Q: How does a small protein grip a surface where aromatic rings, prolines and cysteines lie beside acidic side chains? That is the problem at this site on major sperm protein from Trichuris.

The target: MNGTQEKRIPGNLLIEPREEFEFDDLLDEKNQWVFRLTNLGSHTLAWLTVINNWKLLDVYPPCGLLRPSESVEAYVCCEFTESVTGCRSRDHISFQWTEVDDSLTEFDRSVFDGDVIIRRQSVIIKYNF

The starting minibinder: MRVTPRELYRRLAKLKRKVRRRGGEAEFFVISNYRQLFIYEGKILIIVFDKDSDTAEVEEVEV

Predicted complex (target, then binder):
Amino acid sequence: MNGTQEKRIPGNLLIEPREEFEFDDLLDEKNQWVFRLTNLGSHTLAWLTVINNWKLLDVYPPCGLLRPSESVEAYVCCEFTESVTGCRSRDHISFQWTEVDDSLTEFDRSVFDGDVIIRRQSVIIKYNF
Amino acid sequence: MRVTPRELYRRLAKLKRKVRRRGGEAEFFVISNYRQLFIYEGKILIIVFDKDSDTAEVEEVEV
Repeated sequence: MNGTQEKRIPGNLLIEPREEFEFDDLLDEKNQWVFRLTNLGSHTLAWLTVINNWKLLDVYPPCGLLRPSESVEAYVCCEFTESVTGCRSRDHISFQWTEVDDSLTEFDRSVFDGDVIIRRQSVIIKYNF
Repeated sequence: MRVTPRELYRRLAKLKRKVRRRGGEAEFFVISNYRQLFIYEGKILIIVFDKDSDTAEVEEVEV
């Protein structure tokens, strides 16, 4: 057995909710939605988010580390400056994650650039105008 | 200042957009689930979460 080239499939990341992500009437600055992410695996996960409409959406925190059984809330903030009737209605957030060494204490985006298996899950964003 | 996570992130989103609108840069770093940094225009917001109260303490430091 030579080296560490065998890639392990990352453990499960539970993302809640997955199917009920809607923003309400967009005239109010209360346009936030919350995802809860839970590491259901036995190894530390590094996770990040990719959004297709970065001009309208922010995610806080947009990334991080999750120890086994650890949960975090990721807040999606949408700030509209006008009525969006006829605006884009097919945005999504892609959650991506991979396993990292348990000794890692800070998130580093470069962990996703290595020779690693990356798991992904997308959630559709619906604007309720 | 002490705020809830919901209010904190609402304010950060607004601040980031204000900074970017005037041509500045803003960066957000996750040190841990309980310690985060928001860096903009030579200032650092040090954010420390208190799990028991579900709030964060925010301190601004100039560099």

A: It has to cover the greasy patches without leaving charges buried and unpaired. All structures and binding effects here are inferred by computation, not observed. The binder starts with its first helix against target Tyr60, Pro61, Tyr75 and Cys77, and a strand alongside. Each mutant carries swaps in the binder and is compared with the incumbent, the best design so far.

Q: Is p.Tyr9Arg/p.Leu12Ile worse at binding than the starting design?

A: Yes, it is predicted to be far worse. Binder Tyr9 lies against target Tyr60, Pro61 and Tyr75, while Leu12 grazes Tyr60. The mutant has no reliable placement. Trading a ring for a charge in that hydrophobic patch is a plausible cause, but the swaps are not separated.

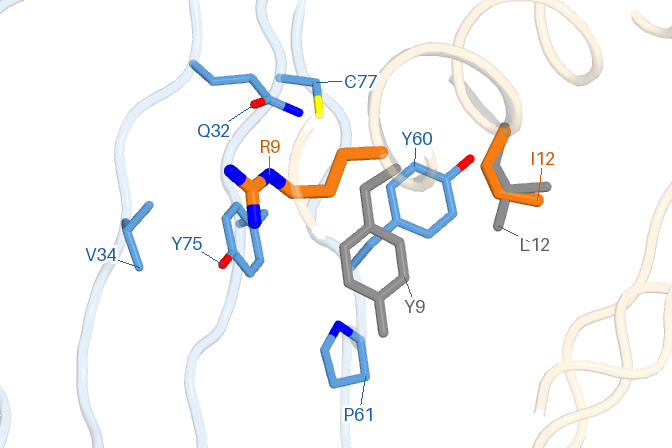
p.Tyr9Arg/p.Leu12Ile laid onto the earlier pose near target Tyr60, Pro61 and Tyr75, with old side chains gray, new ones orange and target residues blue. In every panel, a dashed line is a polar contact in that particular model; the text counts only contacts that most of the models share.

Q: Where does p.Arg17Ile stand relative to the incumbent?

A: Far behind, by prediction. Arg17, on the binder's helix, forms a salt bridge with target Asp58. Isoleucine cannot pair with an acid, which may be why the binding pose becomes uncertain.

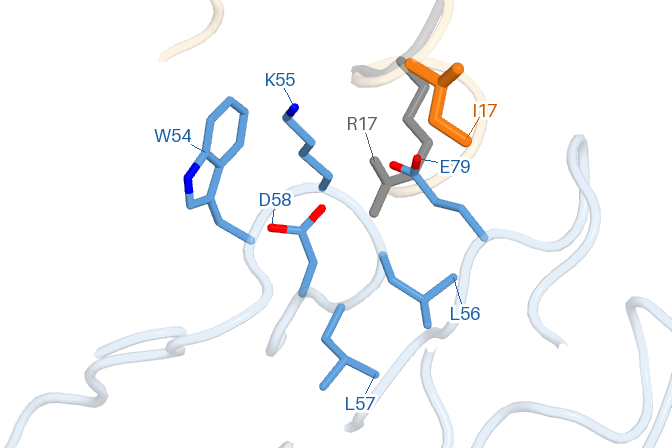
p.Arg17Ile with target Trp54, Asp58 and Glu79.

Q: Would p.Ala13Arg be preferred over the incumbent?

A: No, the incumbent is expected to bind better. The helix's Ala13 touches target Cys77, and with arginine no dependable pose emerges. A long, charged side chain probably suits this nonpolar spot poorly.

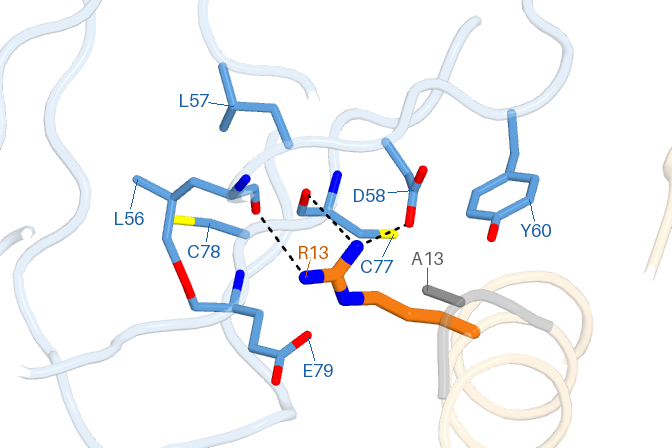
p.Ala13Arg with target Asp58, Tyr60 and Cys77.

Q: Is p.Lys14Asn a worse binder?

A: No, it is predicted to be about equivalent, so the incumbent stays. Helix residue Lys14 has a backbone hydrogen bond with target Glu79, whereas asparagine makes no lasting contact. Binder Arg21 gains a salt bridge to Glu79, perhaps compensating.

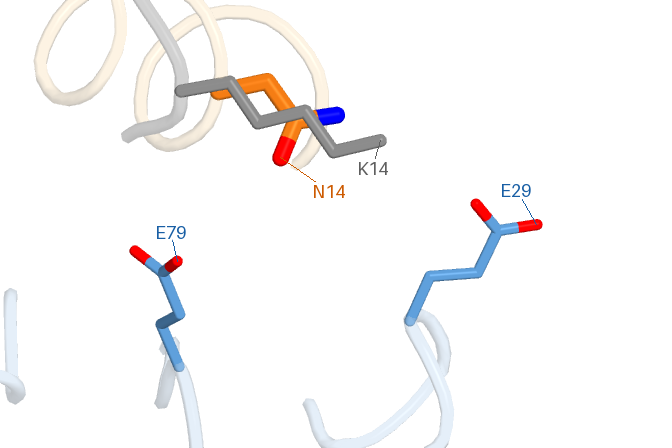
p.Lys14Asn with target Glu29 and Glu79.

Q: Where does p.Lys16Arg/p.Phe28Leu stand?

A: Ahead in predicted binding, and it becomes the incumbent. On the helix, Arg16 keeps lysine's salt bridge to target Asp58, rests against that residue and adds a hydrogen bond to the backbone of target Trp54. On the strand, Leu28 retains target Tyr60 but gives up phenylalanine's contacts with Pro61 and Pro62.

Nearby, binder Val30 reaches target Pro62, and binder Ile31 meets target Glu106 and makes a backbone-to-backbone hydrogen bond with Phe107. Binder Asn33 loses its hydrogen bond to target Glu70. Arginine's broader hydrogen bonding and a resettled strand could both help, so neither swap gets sole credit.

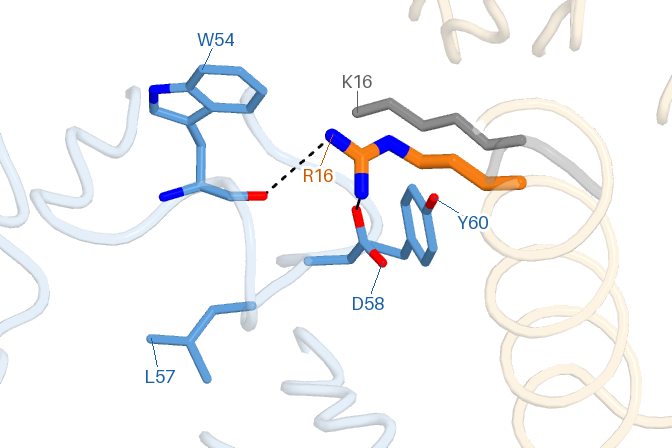
p.Lys16Arg with target Trp54, Asp58 and Tyr60.

Q: Would p.Pro5Val/p.Lys14Glu be preferred?

A: No, the predictions favor the incumbent. Both swaps lie on the helix, where valine touches target Tyr75 as proline does. Lys14 now forms a salt bridge with target Glu29, which glutamate loses. Binder Ile31 also drops its bond to target Phe107, although binder Asn33 regains target Glu70. Since asparagine at 14 is tolerated in the starting design, repulsion may matter more than the missing lysine, but valine could share the blame.

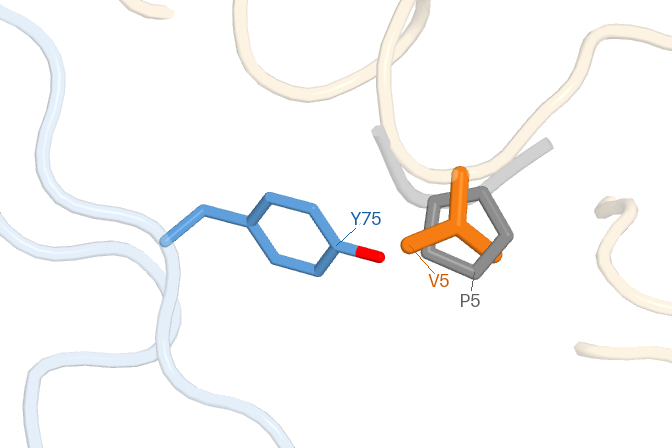
p.Pro5Val with target Tyr75.

Q: Is p.Arg16Met worse than the incumbent?

A: Yes, its computed binding is worse. Methionine only brushes target Tyr60, giving up arginine's bonds to Asp58 and Trp54. Binder Val30 leaves target Pro62, while binder Asn33 recovers target Glu70. Position 16 appears to need a charged, hydrogen-bonding tip as well as length.

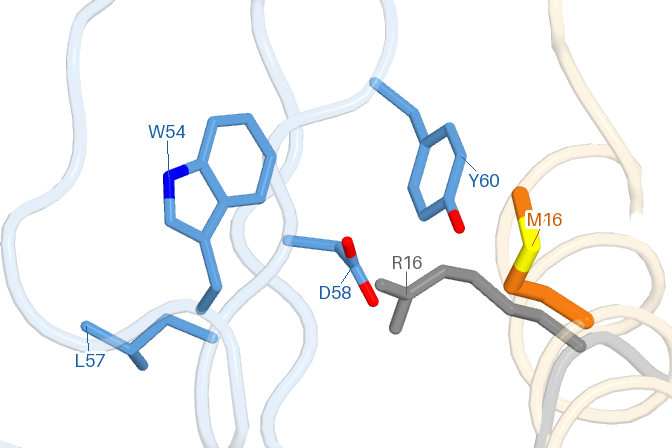
p.Arg16Met with target Trp54, Asp58 and Tyr60.

Q: How does p.Arg20Glu compare?

A: It is predicted to fall behind. Arg20, further along the helix, leans on target Trp54, and glutamate keeps no regular contact. Arginine's flat, positive group suits an aromatic ring, a likely advantage over a shorter acid.

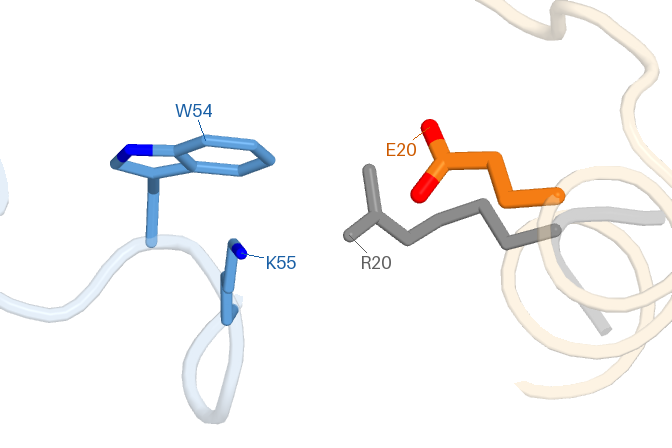
p.Arg20Glu with target Trp54 and Lys55.

Q: Would p.Asn33Ser/p.Gln36Ser be the better choice?

A: No, the incumbent is modelled as binding better. In a binder loop, Asn33 hydrogen-bonds to the backbone of target Leu65, and Gln36 on the following strand skims target Pro61. Neither serine holds a contact. They may be too short, though their separate costs are unknown.

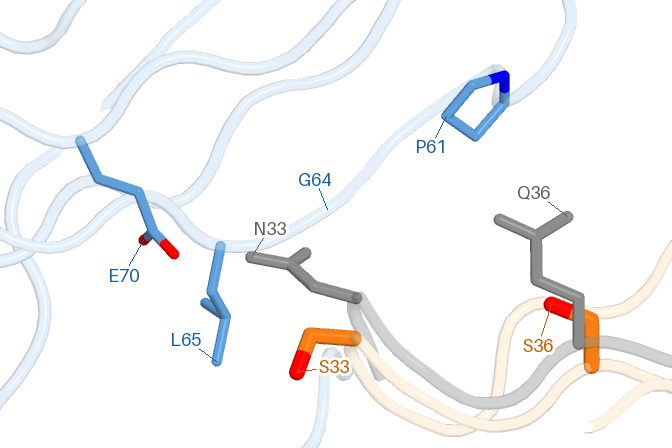
p.Asn33Ser/p.Gln36Ser with target Pro61, Leu65 and Glu70.

Q: Is p.Ala13Leu worse at binding?

A: No, it is predicted to be better and takes over as incumbent. Where alanine reaches only target Cys77, leucine also meets Asp58, Tyr60 and Tyr75. Binder Arg16 gains contact with target Tyr60, Arg17 with Cys77, and Arg21 forms a salt bridge with Glu79. In exchange, binder Arg6 loses its hydrogen bonds to target Gln32, and binder Val30 leaves target Pro62. Taken with the arginine mutant, this suggests room at 13 for extra bulk, provided it is nonpolar.

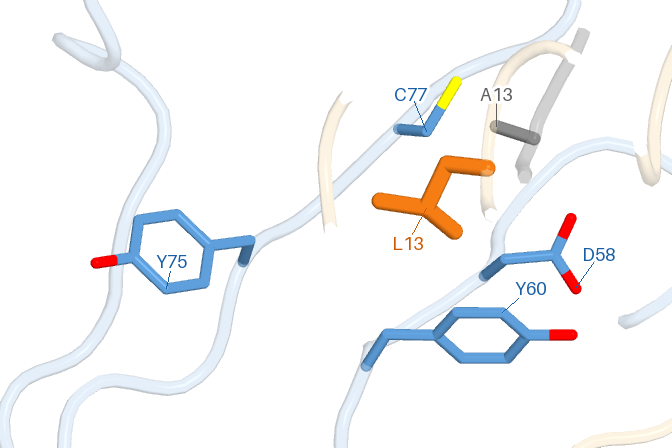
p.Ala13Leu with target Asp58, Tyr60, Tyr75 and Cys77.

Q: Where does p.Arg21Ile stand?

A: Far behind the incumbent in the predictions. The swap removes the salt bridge from the helix's Arg21 to target Glu79, and the binder no longer settles convincingly. That charge pair may anchor this end of the helix.

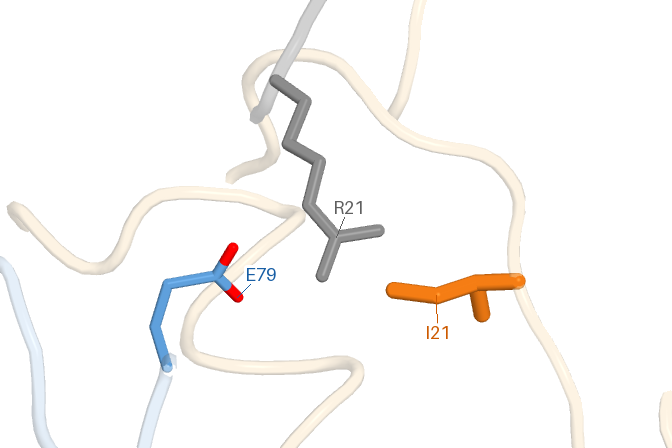
p.Arg21Ile laid onto the earlier pose, with target Glu79.

Q: Would p.Leu28Tyr be preferred?

A: No, the incumbent is expected to bind far better. Leu28 on the binder's strand sits against target Tyr60, and tyrosine leaves the pose in doubt. The starting design accommodates phenylalanine here, so a ring alone is an incomplete explanation. The hydroxyl may be hard to bury, or the interface may now have less room.

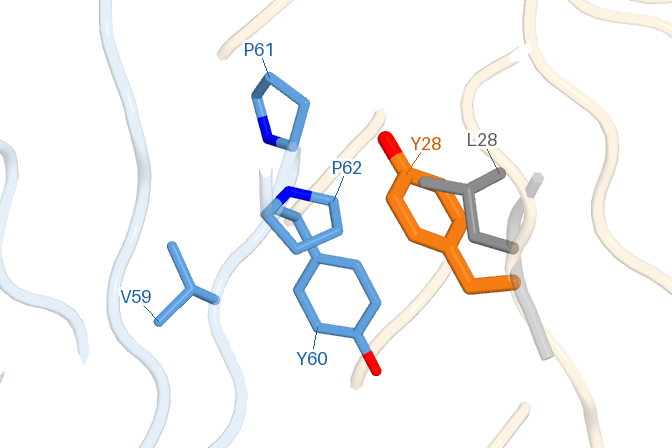
p.Leu28Tyr with target Tyr60, Pro61 and Pro62.

Q: Is p.Arg22Glu worse than the incumbent?

A: Yes, far worse by prediction, with no trustworthy pose. Arg22 on the helix has no persistent contact with the target, so contacts do not explain this. The charge reversal might disturb the binder itself or its attraction to an acidic site.

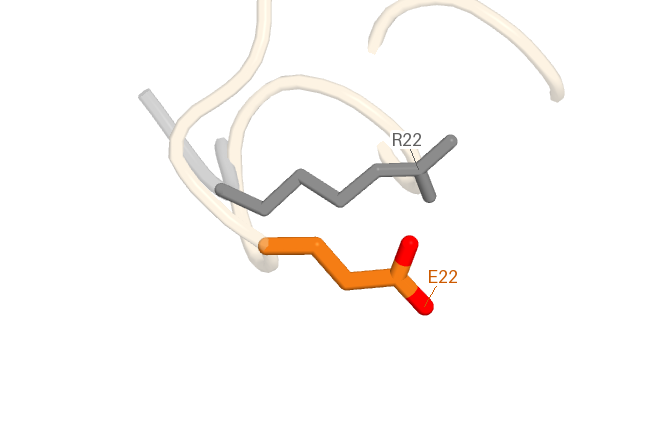
Close-up of p.Arg22Glu, with no target residue near enough to draw.

Q: Where does p.Tyr34Glu stand?

A: Ahead in computed binding, making it the new incumbent. Neither tyrosine nor glutamate at this binder loop position holds a contact with the target, so the contacts leave the gain unexplained. An effect on the loop's shape is possible.

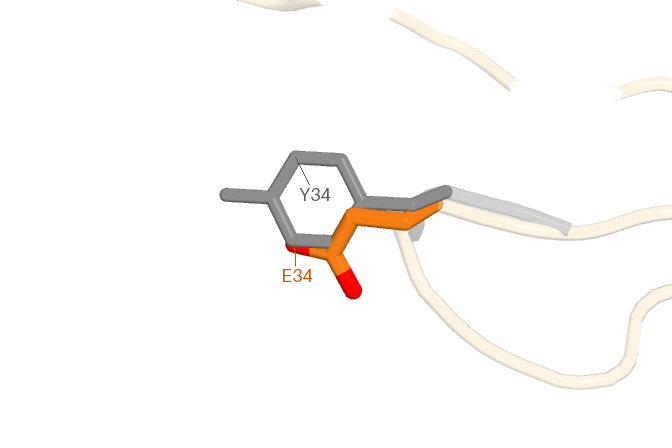
Close-up of p.Tyr34Glu, with no target residue near enough to draw.

Q: Would p.Arg6Lys be preferred?

A: No, the incumbent is predicted to bind better. Both side chains, early in the helix, lie against target Tyr75, so no lost contact accounts for it. Arginine's flat tip may simply cover the ring better.

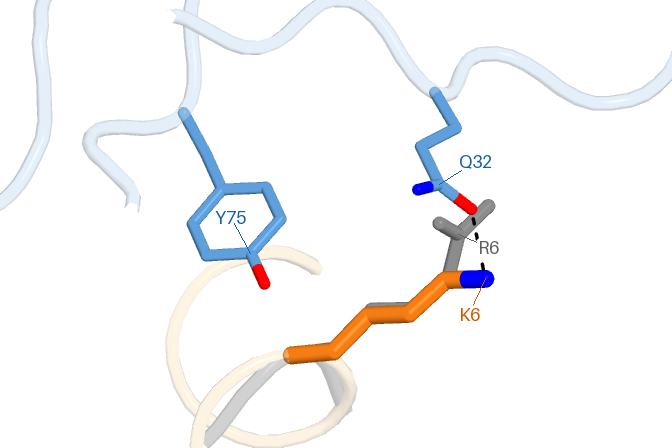
p.Arg6Lys with target Gln32 and Tyr75.

Q: Is p.Arg21Leu a worse binder?

A: Yes, it is modelled as far worse. Leucine loses the salt bridge to target Glu79 and finds no stable contact in its place. Leucine suits helices better than isoleucine, yet both fare badly, which points to the missing charge.

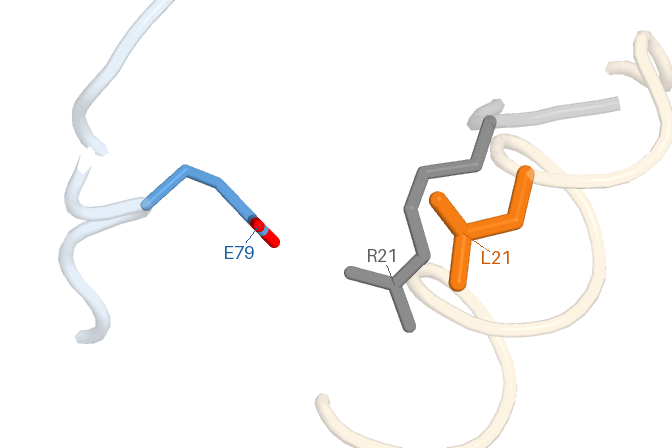
p.Arg21Leu with target Glu79.

Q: Where does p.Arg35Glu stand?

A: Far behind in predicted binding. Neither residue at this binder strand position stays in touch with the target, but the salt bridge between binder Arg21 and target Glu79 disappears. The effect seems indirect, and overall charge alone is a poor explanation, since glutamate helps next door.

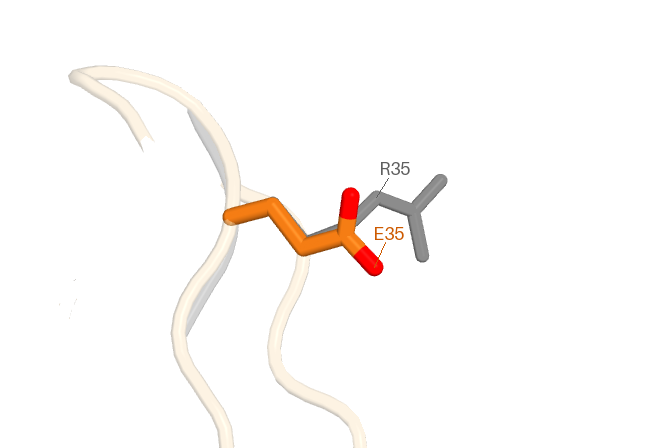
Close-up of p.Arg35Glu, with no target residue near enough to draw.

Q: Which design is best overall?

A: The one carrying p.Ala13Leu/p.Lys16Arg/p.Phe28Leu/p.Tyr34Glu. It is predicted to bind far better than the start, with a confidently modelled interface.

Its sequence: MRVTPRELYRRLLKLRRKVRRRGGEAELFVISNERQLFIYEGKILIIVFDKDSDTAEVEEVEV

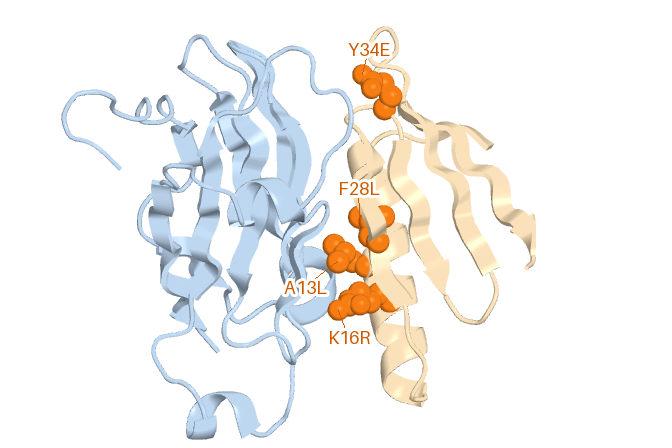
The whole final complex, with the target pale blue, the binder pale orange and side chains that differ from the start as orange spheres.

Q: What does this target want from a binder?

A: The predictions favor a hydrophobic center over target Tyr60, Tyr75 and Cys77. Binder Tyr9 and Leu13 cover it, with Leu12, Leu28 and Phe38 also meeting Tyr60. Around it they favor arginines: binder Arg16 paired with target Asp58, Arg21 paired with Glu79, Arg17 beside Glu79 and Arg6 against Tyr75.

The binder's strand and loops extend the interface, with Val30 on target Cys63, Ile31 bonded to the backbone of Phe107, Asn33 against Leu65 and Lys51 paired with Glu70.

In the binder, the predictions disfavor arginine at 13, tyrosine at 28, lysine at 6, serines at 33 and 36 together, and the nonpolar replacements tried at 16, 17 and 21. Glutamate is favored at 34 but not at 20, 22 or 35, so even positions without a direct target contact cannot be assumed free to change.